# Nanobody edits against an ASCH domain-containing protein

The target was an ASCH domain-containing protein from the Patescibacteria group.

Target sequence: MGEIITYKSSPISKYCQMKFGDGDRILISVARSGIKIVKLKWAGLVPSETIFQISTADLFSDNYKFARGRLTERSFALDMLDVFKEIFLKLDSLNEVKEELNLIFVK

Starting nanobody, numbered sequentially: QVQLQESGGGLVQAGGSLRLSCAASGNTDLIHIMGWYRQAPGKEREFVAGIIGDDGHLADSVKGRFTISRDNAKNTVYLQMNSLKPEDTAVYYCAALEVRYDRKYWGQGTQVTVSS

A model of the two together, with the target as the first chain:
Amino acid sequence: MGEIITYKSSPISKYCQMKFGDGDRILISVARSGIKIVKLKWAGLVPSETIFQISTADLFSDNYKFARGRLTERSFALDMLDVFKEIFLKLDSLNEVKEELNLIFVK
Amino acid sequence: QVQLQESGGGLVQAGGSLRLSCAASGNTDLIHIMGWYRQAPGKEREFVAGIIGDDGHLADSVKGRFTISRDNAKNTVYLQMNSLKPEDTAVYYCAALEVRYDRKYWGQGTQVTVSS
């Protein structure tokens, strides 16, 4: 099971730190401009790997299978943090997170 | 743009304590990670501590002696340094990371000197 370590929300950005049973940690960052998910490595205050990144413009392009009719382009990216949180809480590892992201964002 | 202001450095005897502060201002809603590096003369800058929200992490060399914490209302991060040793003598730099664009911000540094 994934574990929420940190969750912060503001009108313009949200982020969530999660830890998995394999010891890996991720930071999910969303803003009106897009979404970025990184693997955390504490040495040097630097993410060690970008797991997933998409701009809001690309997210609403015809290249992705996704339900766009309920949300505005800008608010959709901000709302996706809670969607990712709920999905990833059920996962056990970073590899499962990567697999799930591939299923969510089918081209 | 984010500005970082450090304070609390100084001279202290071995075994003593200091508390460093780093106040962030500007577009702080975009900052995800804050923390501290240190650099002794003739040495490379090394990671000391970092914090995301209230979740802190300390370098092994300072675990048990240092504590990192955050006052969210003031956008201020603290480094409590206890049981100080002469080898802790360094310039301590506050750092902040905005993850979405890989932007790192640095303070100007504050000198900590631990005498025998």

All structures and outcomes here were computed, and no affinity was measured.

## R to M at position 100

In the binder's CDR3, R100 lay against target S29, A31 and G34 and hydrogen-bonded to S33 and the G34 backbone. The mutant's predicted interface score was better than the starting design's, making it the running best. M100 gave up those hydrogen bonds and nestled against target S29, V30, G34, I35 and K36. A flexible, uncharged side chain probably suited this partly hydrophobic surface better than a positive one beside K36.

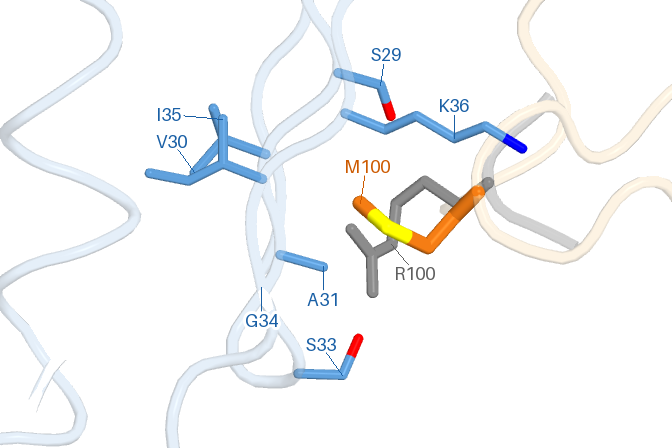
R to M at position 100 near target S29, V30, G34, I35 and K36, with the old side chain gray, the new one orange and target residues blue. Here and below, any dashes link polar atoms that lie close in one sampled model; some don't hold up in repeat predictions, and the text doesn't count them.

## G to N at position 53

G53, in CDR2, only grazed target T6, K8 and Y15. The edit was predicted to leave the binder about as potent as the running best and was not kept. N53 contacted all three and hydrogen-bonded to T6, but binder I52 lost its backbone bond to T6, so gains and losses may have cancelled.

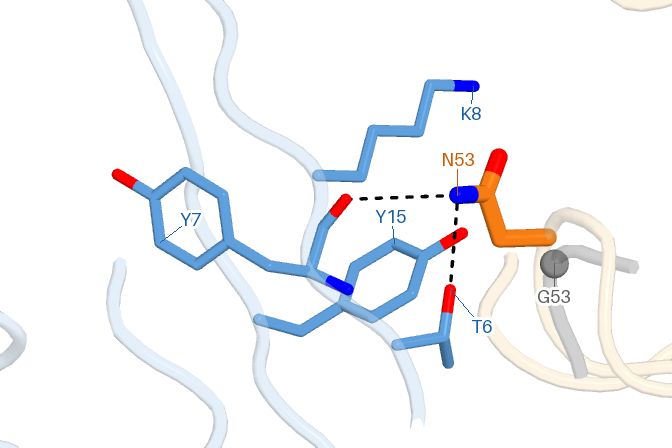
G to N at position 53, with target T6, Y7, K8 and Y15.

## I to A at position 33 and G to K at position 35

In CDR1, I33 rested on target L27 and L45, while G35 brushed L45. Versus the running best, this mutant was predicted to be a far weaker binder and was discarded. No reliable bound structure emerged. Losing a hydrophobic contact or placing a long, charged side chain near target L45 could each have been responsible.

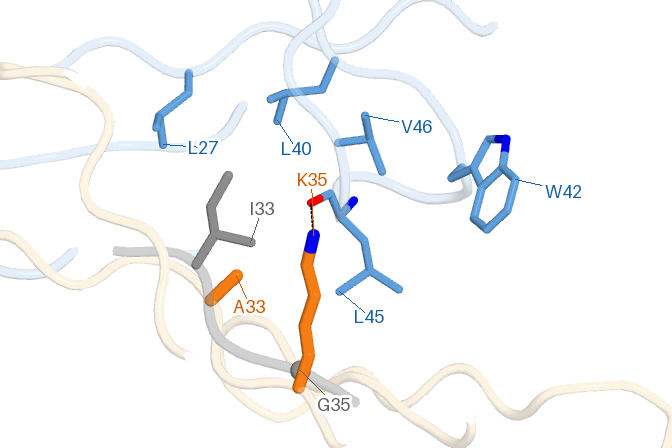
I to A at position 33 and G to K at position 35, with target L27, L40, W42, L45 and V46.

## D to S at position 54

D54, in CDR2, had no consistent contact with the target. The mutant's predicted interface score roughly equalled that of the running best, which stayed. S54 made no lasting contact either, suggesting that the negative charge contributed little.

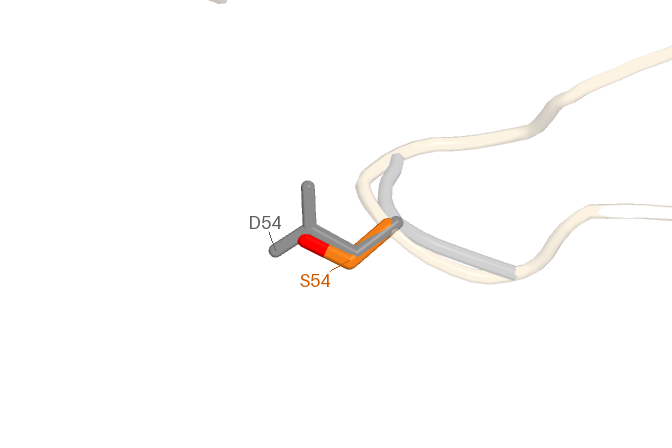
D to S at position 54, with no target residue close enough to draw.

## I to E at position 52

The side chain of I52, in CDR2, sat against target Y15, L40 and W42, and its backbone hydrogen-bonded to T6. The edit was predicted to make the binder less potent than the running best and was dropped. E52 hydrogen-bonded to target T6 and Q17 and still touched W42, but lost Y15 and L40. The new bonds probably did not repay the cost of putting a carboxylate on a hydrophobic patch.

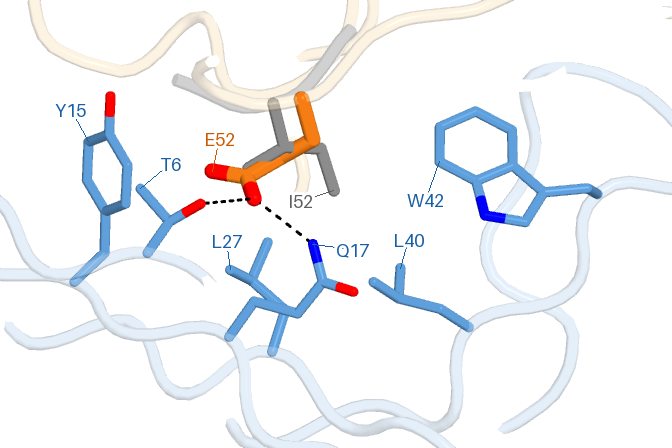
I to E at position 52, with target T6, Y15, Q17, L27, L40 and W42.

## H to Y at position 57

H57, in CDR2, leaned on target W42. Versus the running best, the mutant was expected to be an equally good binder and was not adopted. The larger ring of Y57 also reached target A43 and L45, with no evident benefit. Either ring apparently served against W42.

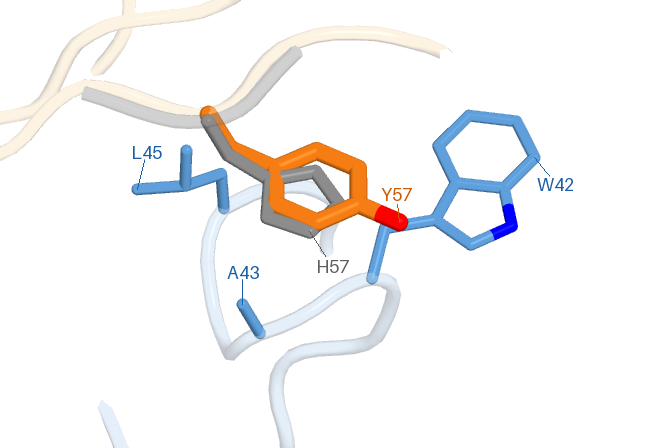
H to Y at position 57, with target W42, A43 and L45.

## H to N at position 32 and Y to T at position 101

H32, in CDR1, contacted target Y15 and L27 and hydrogen-bonded to S29. Y101, in CDR3, hydrogen-bonded to target S33. The predicted interface score for the pair was better than that of the running best, and both edits were carried forward alongside M100.

N32 retained only L27, and T101 had no stable contact. Elsewhere, binder V99 gained packing against target K36, while binder I33 lost L27. This mostly thinner set of contacts did not explain the improvement, and neither edit could be credited alone.

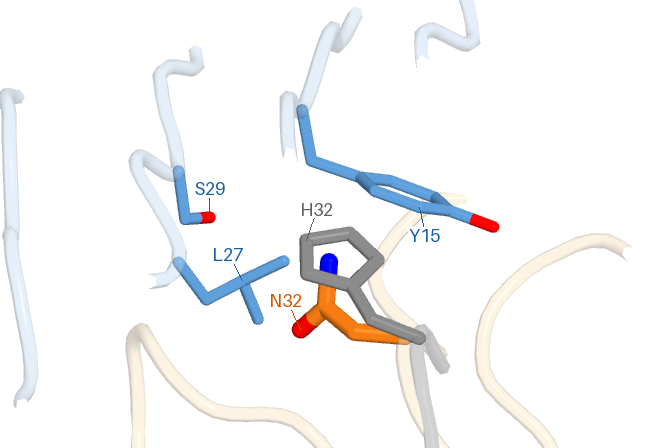
H to N at position 32, with target Y15, L27 and S29.

## I to V at position 51

I51, in CDR2, made only glancing contact with target W42. Modelled potency stayed level with the running best, so I51 remained. V51 skimmed target L45 instead, and neighbouring contacts shuffled around W42 and L45. So marginal a side chain could probably spare a methyl group.

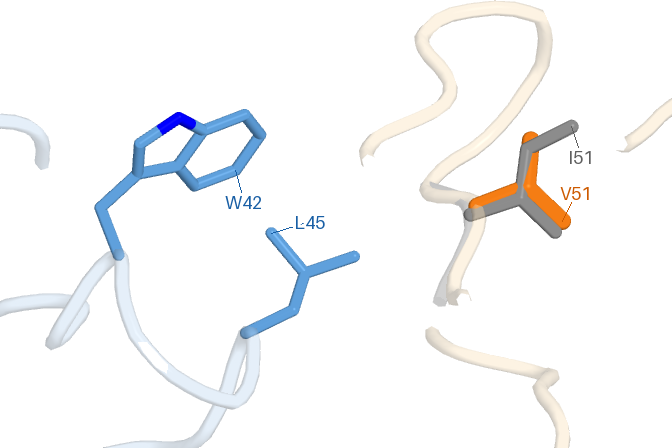
I to V at position 51, with target W42 and L45.

## G to I at position 35

G35, in CDR1, lay just within reach of target L45. The mutant was predicted to bind about as well as the running best and was set aside. I35 lightly touched target G44 and V46, while target L45 traded binder I33 and Y37 for I52 and H57. Since a bulky hydrophobic residue was tolerated here, bulk alone seemed unlikely to explain the earlier mutant carrying A33 and K35.

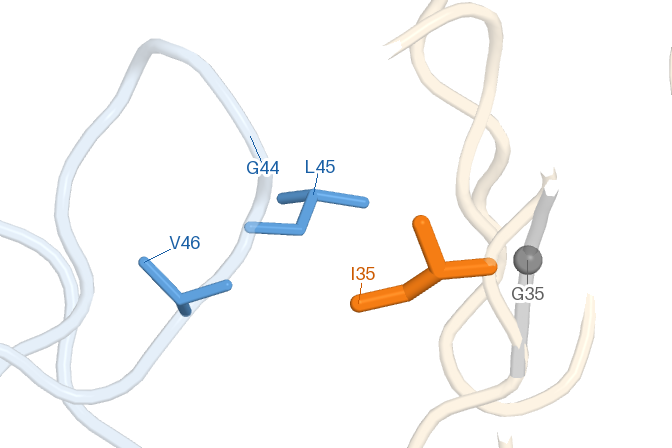
G to I at position 35, with target G44, L45 and V46.

## D to T at position 55 and L to D at position 97

D55, in CDR2, formed a salt bridge with target R25, hydrogen-bonded to Q17 and touched I5. L97, in CDR3, rested on target P47. The pair's predicted interface score fell below that of the running best, and neither edit was kept. T55 still touched I5 and hydrogen-bonded to T6, but lost R25 and Q17. D97 had no persistent contact. The missing salt bridge, the missing hydrophobic contact or both could have caused the decline.

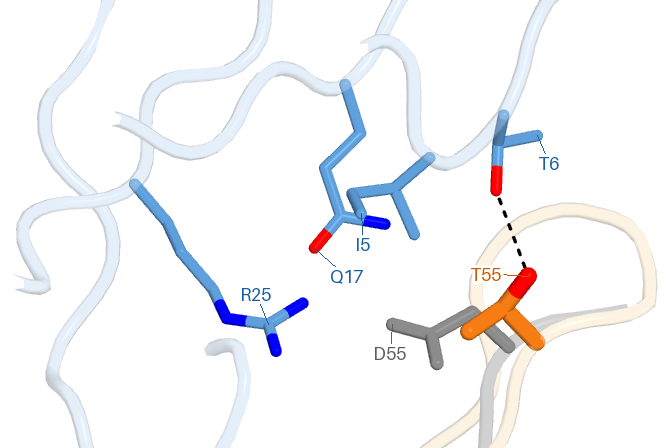
D to T at position 55, with target I5, T6, Q17 and R25.

## D to N at position 54

Binder D54 still had no regular partner on the target. The edit was expected to leave potency about equal to the running best's and was not retained. N54 found no partner either. Like serine, it suggested that this CDR2 position did not need a charge.

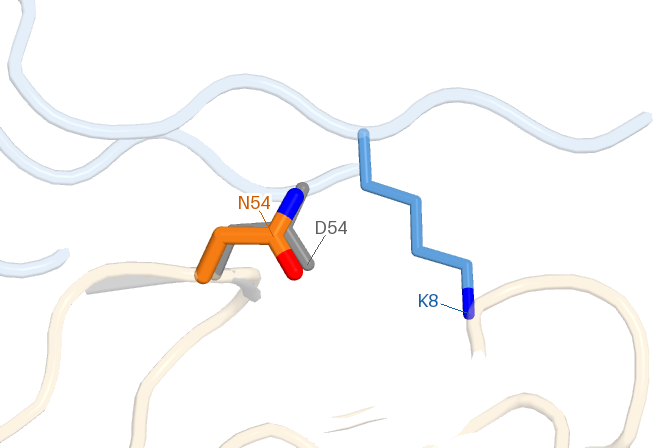
D to N at position 54, with target K8.

## V to A at position 99

V99, in CDR3, fitted against target L27, K36 and V38, with a backbone hydrogen bond to K36. Versus the running best, the mutant was predicted to be the weaker binder, so V99 stayed. A99 preserved the backbone bond but none of the side-chain packing. Alanine was probably too small to cover this hydrophobic spot, and new contacts from binder N32 and I33 did not compensate.

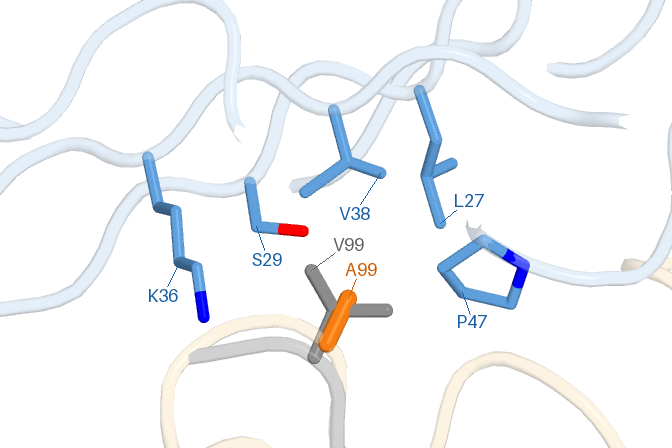
V to A at position 99, with target L27, S29, K36, V38 and P47.

## L to V at position 30

L30, in CDR1, only brushed target S13 and A31. The predicted interface score was close to that of the running best, which stood. V30 grazed target I12 and S13, so both side chains appeared too peripheral to matter much.

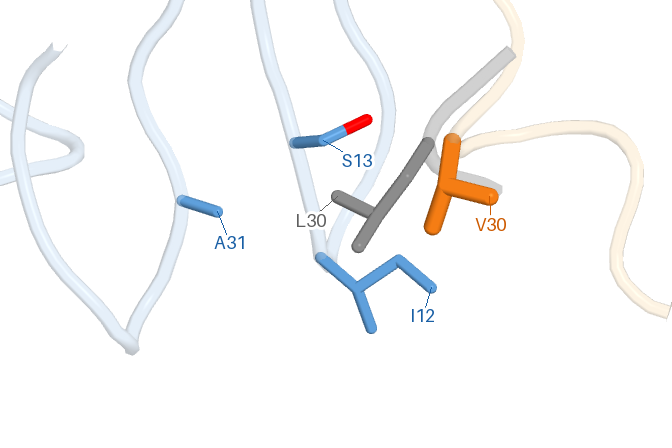
L to V at position 30, with target I12, S13 and A31.

## G to N at position 53

This edit recurred on the design that now carried N32 and T101, where G53 still sat lightly against target T6, K8 and Y15. Predicted potency matched the running best's, and glycine remained. N53 hydrogen-bonded to target T6, the Y7 backbone and, through its own backbone, Y15. Binder I52 again lost its bond to T6. The added polar contacts may have done little more than replace bonds to water.

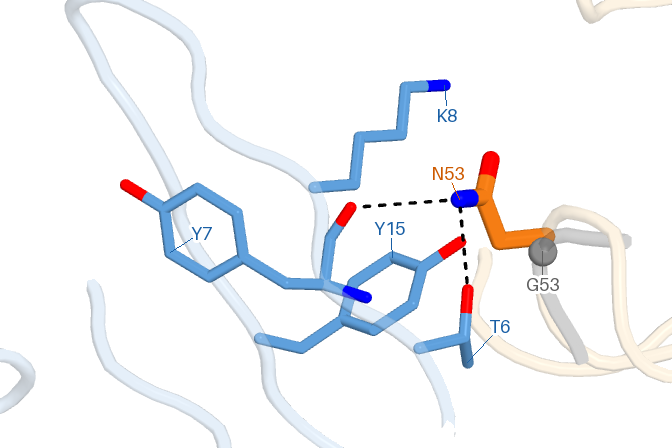
G to N at position 53, with target T6, Y7, K8 and Y15.

## M to I at position 34

M34, in CDR1, scarcely reached target L45. Versus the running best, the mutant was modelled as an equally good binder and was not taken up. I34 stayed just as remote, probably because this position usually faces the nanobody's core.

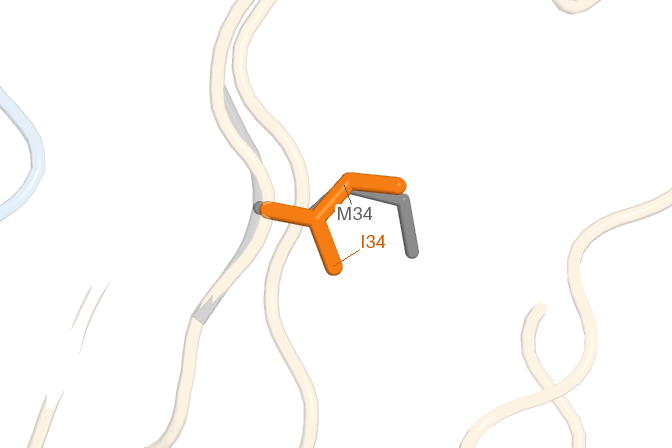
M to I at position 34, with no target residue close enough to draw.

## I to V at position 52

Binder I52 lay on target Y15, L40 and W42, with its backbone bonded to T6. The mutant's predicted interface score was about that of the running best, and I52 was retained. V52 kept the backbone bond and W42, and touched Q17 in place of Y15 and L40. Glutamate had lost those same two contacts, so its penalty more likely came from its charge or the lost backbone bond.

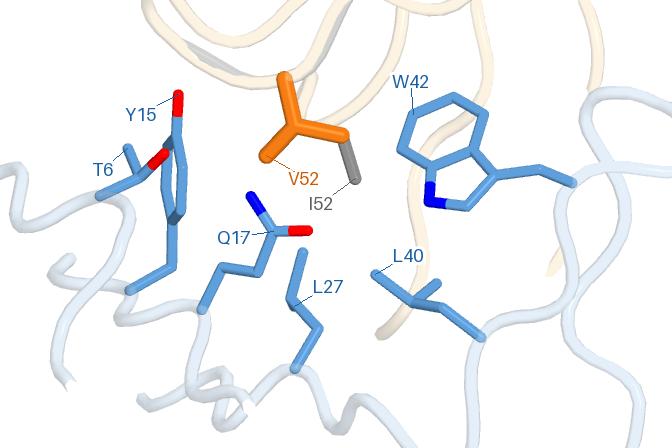
I to V at position 52, with target T6, Y15, Q17, L27, L40 and W42.

## D to T at position 29

D29, in CDR1, touched target I12 and hydrogen-bonded through its backbone to S13. The edit was predicted to leave the binder as potent as the running best and was passed over. T29 reproduced both contacts, which apparently did not depend on a carboxylate.

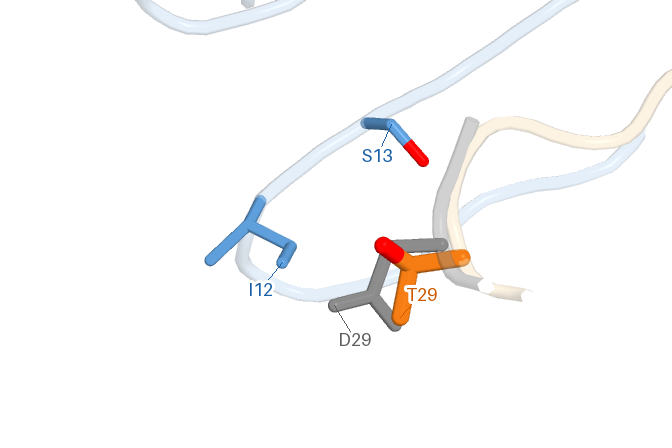
D to T at position 29, with target I12 and S13.

## K to T at position 104

K104, in CDR3, skirted target L45 and V46. Versus the running best, the mutant was expected to bind about equally well, and K104 stayed. T104 had no sustained contact, implying that the lysine had added little.

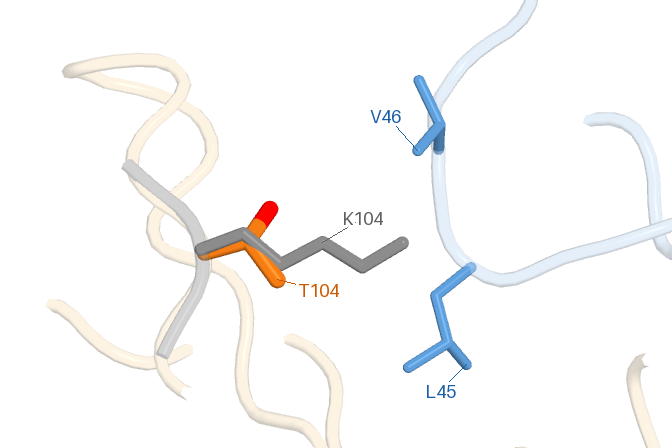
K to T at position 104, with target L45 and V46.

## G to R at position 50

G50, in CDR2, made only faint contact with target W42 and L45. The mutant's predicted interface score was better than that of the running best, and the edit was kept. R50 hydrogen-bonded to the backbone of target K41 and G44. Binder F47 gained target A43 and binder N32 gained Y15, while binder I52 lost W42. Arginine's length and multiple donors probably let it reach loop carbonyls that glycine could not.

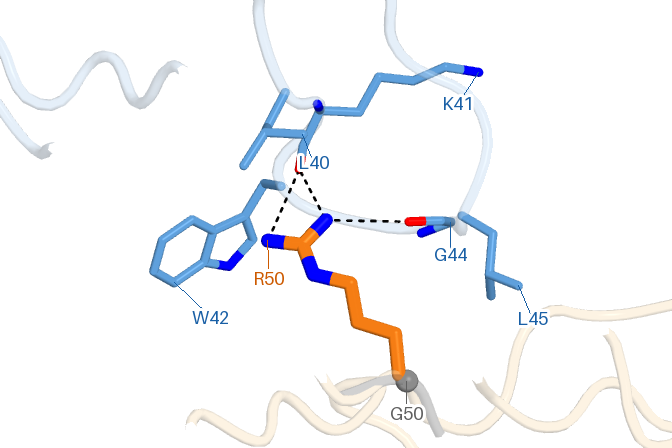
G to R at position 50, with target L40, K41, W42, G44 and L45.

## The final design

The best design overall combined H to N at position 32, G to R at position 50, R to M at position 100 and Y to T at position 101. It was predicted to bind far better than the starting nanobody, with a confidently modelled interface.

Final sequence: QVQLQESGGGLVQAGGSLRLSCAASGNTDLINIMGWYRQAPGKEREFVARIIGDDGHLADSVKGRFTISRDNAKNTVYLQMNSLKPEDTAVYYCAALEVMTDRKYWGQGTQVTVSS

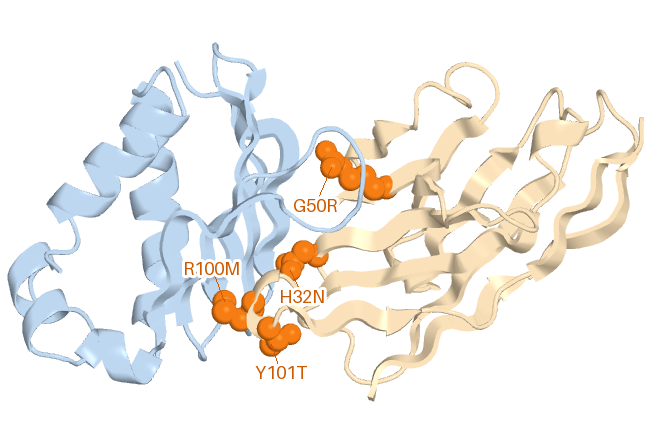
The final complex, with the target pale blue, the binder pale orange and the side chains changed from the start as orange spheres.

## What the target wants from a binder

Along the target's strands, the predictions favored hydrophobic CDR3 side chains: valine over alanine at binder position 99, against L27, K36 and V38, and methionine over arginine at position 100. Binder position 52 suited isoleucine or valine, with its backbone bonded to target T6.

At the target loop from L40 to P47, they favored arginine at binder position 50 to bond with the backbone. Binder I33, Y37, F47, L97 and a ring at position 57 covered this loop. Binder D55 and D102 formed salt bridges with target R25 and K36, though neither was tested alone. N32 and T101 were favored only as a pair.

The predictions argued against a carboxylate at binder position 52, shrinking position 99, and the combinations A33 with K35 and T55 with D97. The edits tried at binder positions 29, 30, 34, 51, 53, 54, 57 and 104 made little difference to predicted binding, even when they added contacts.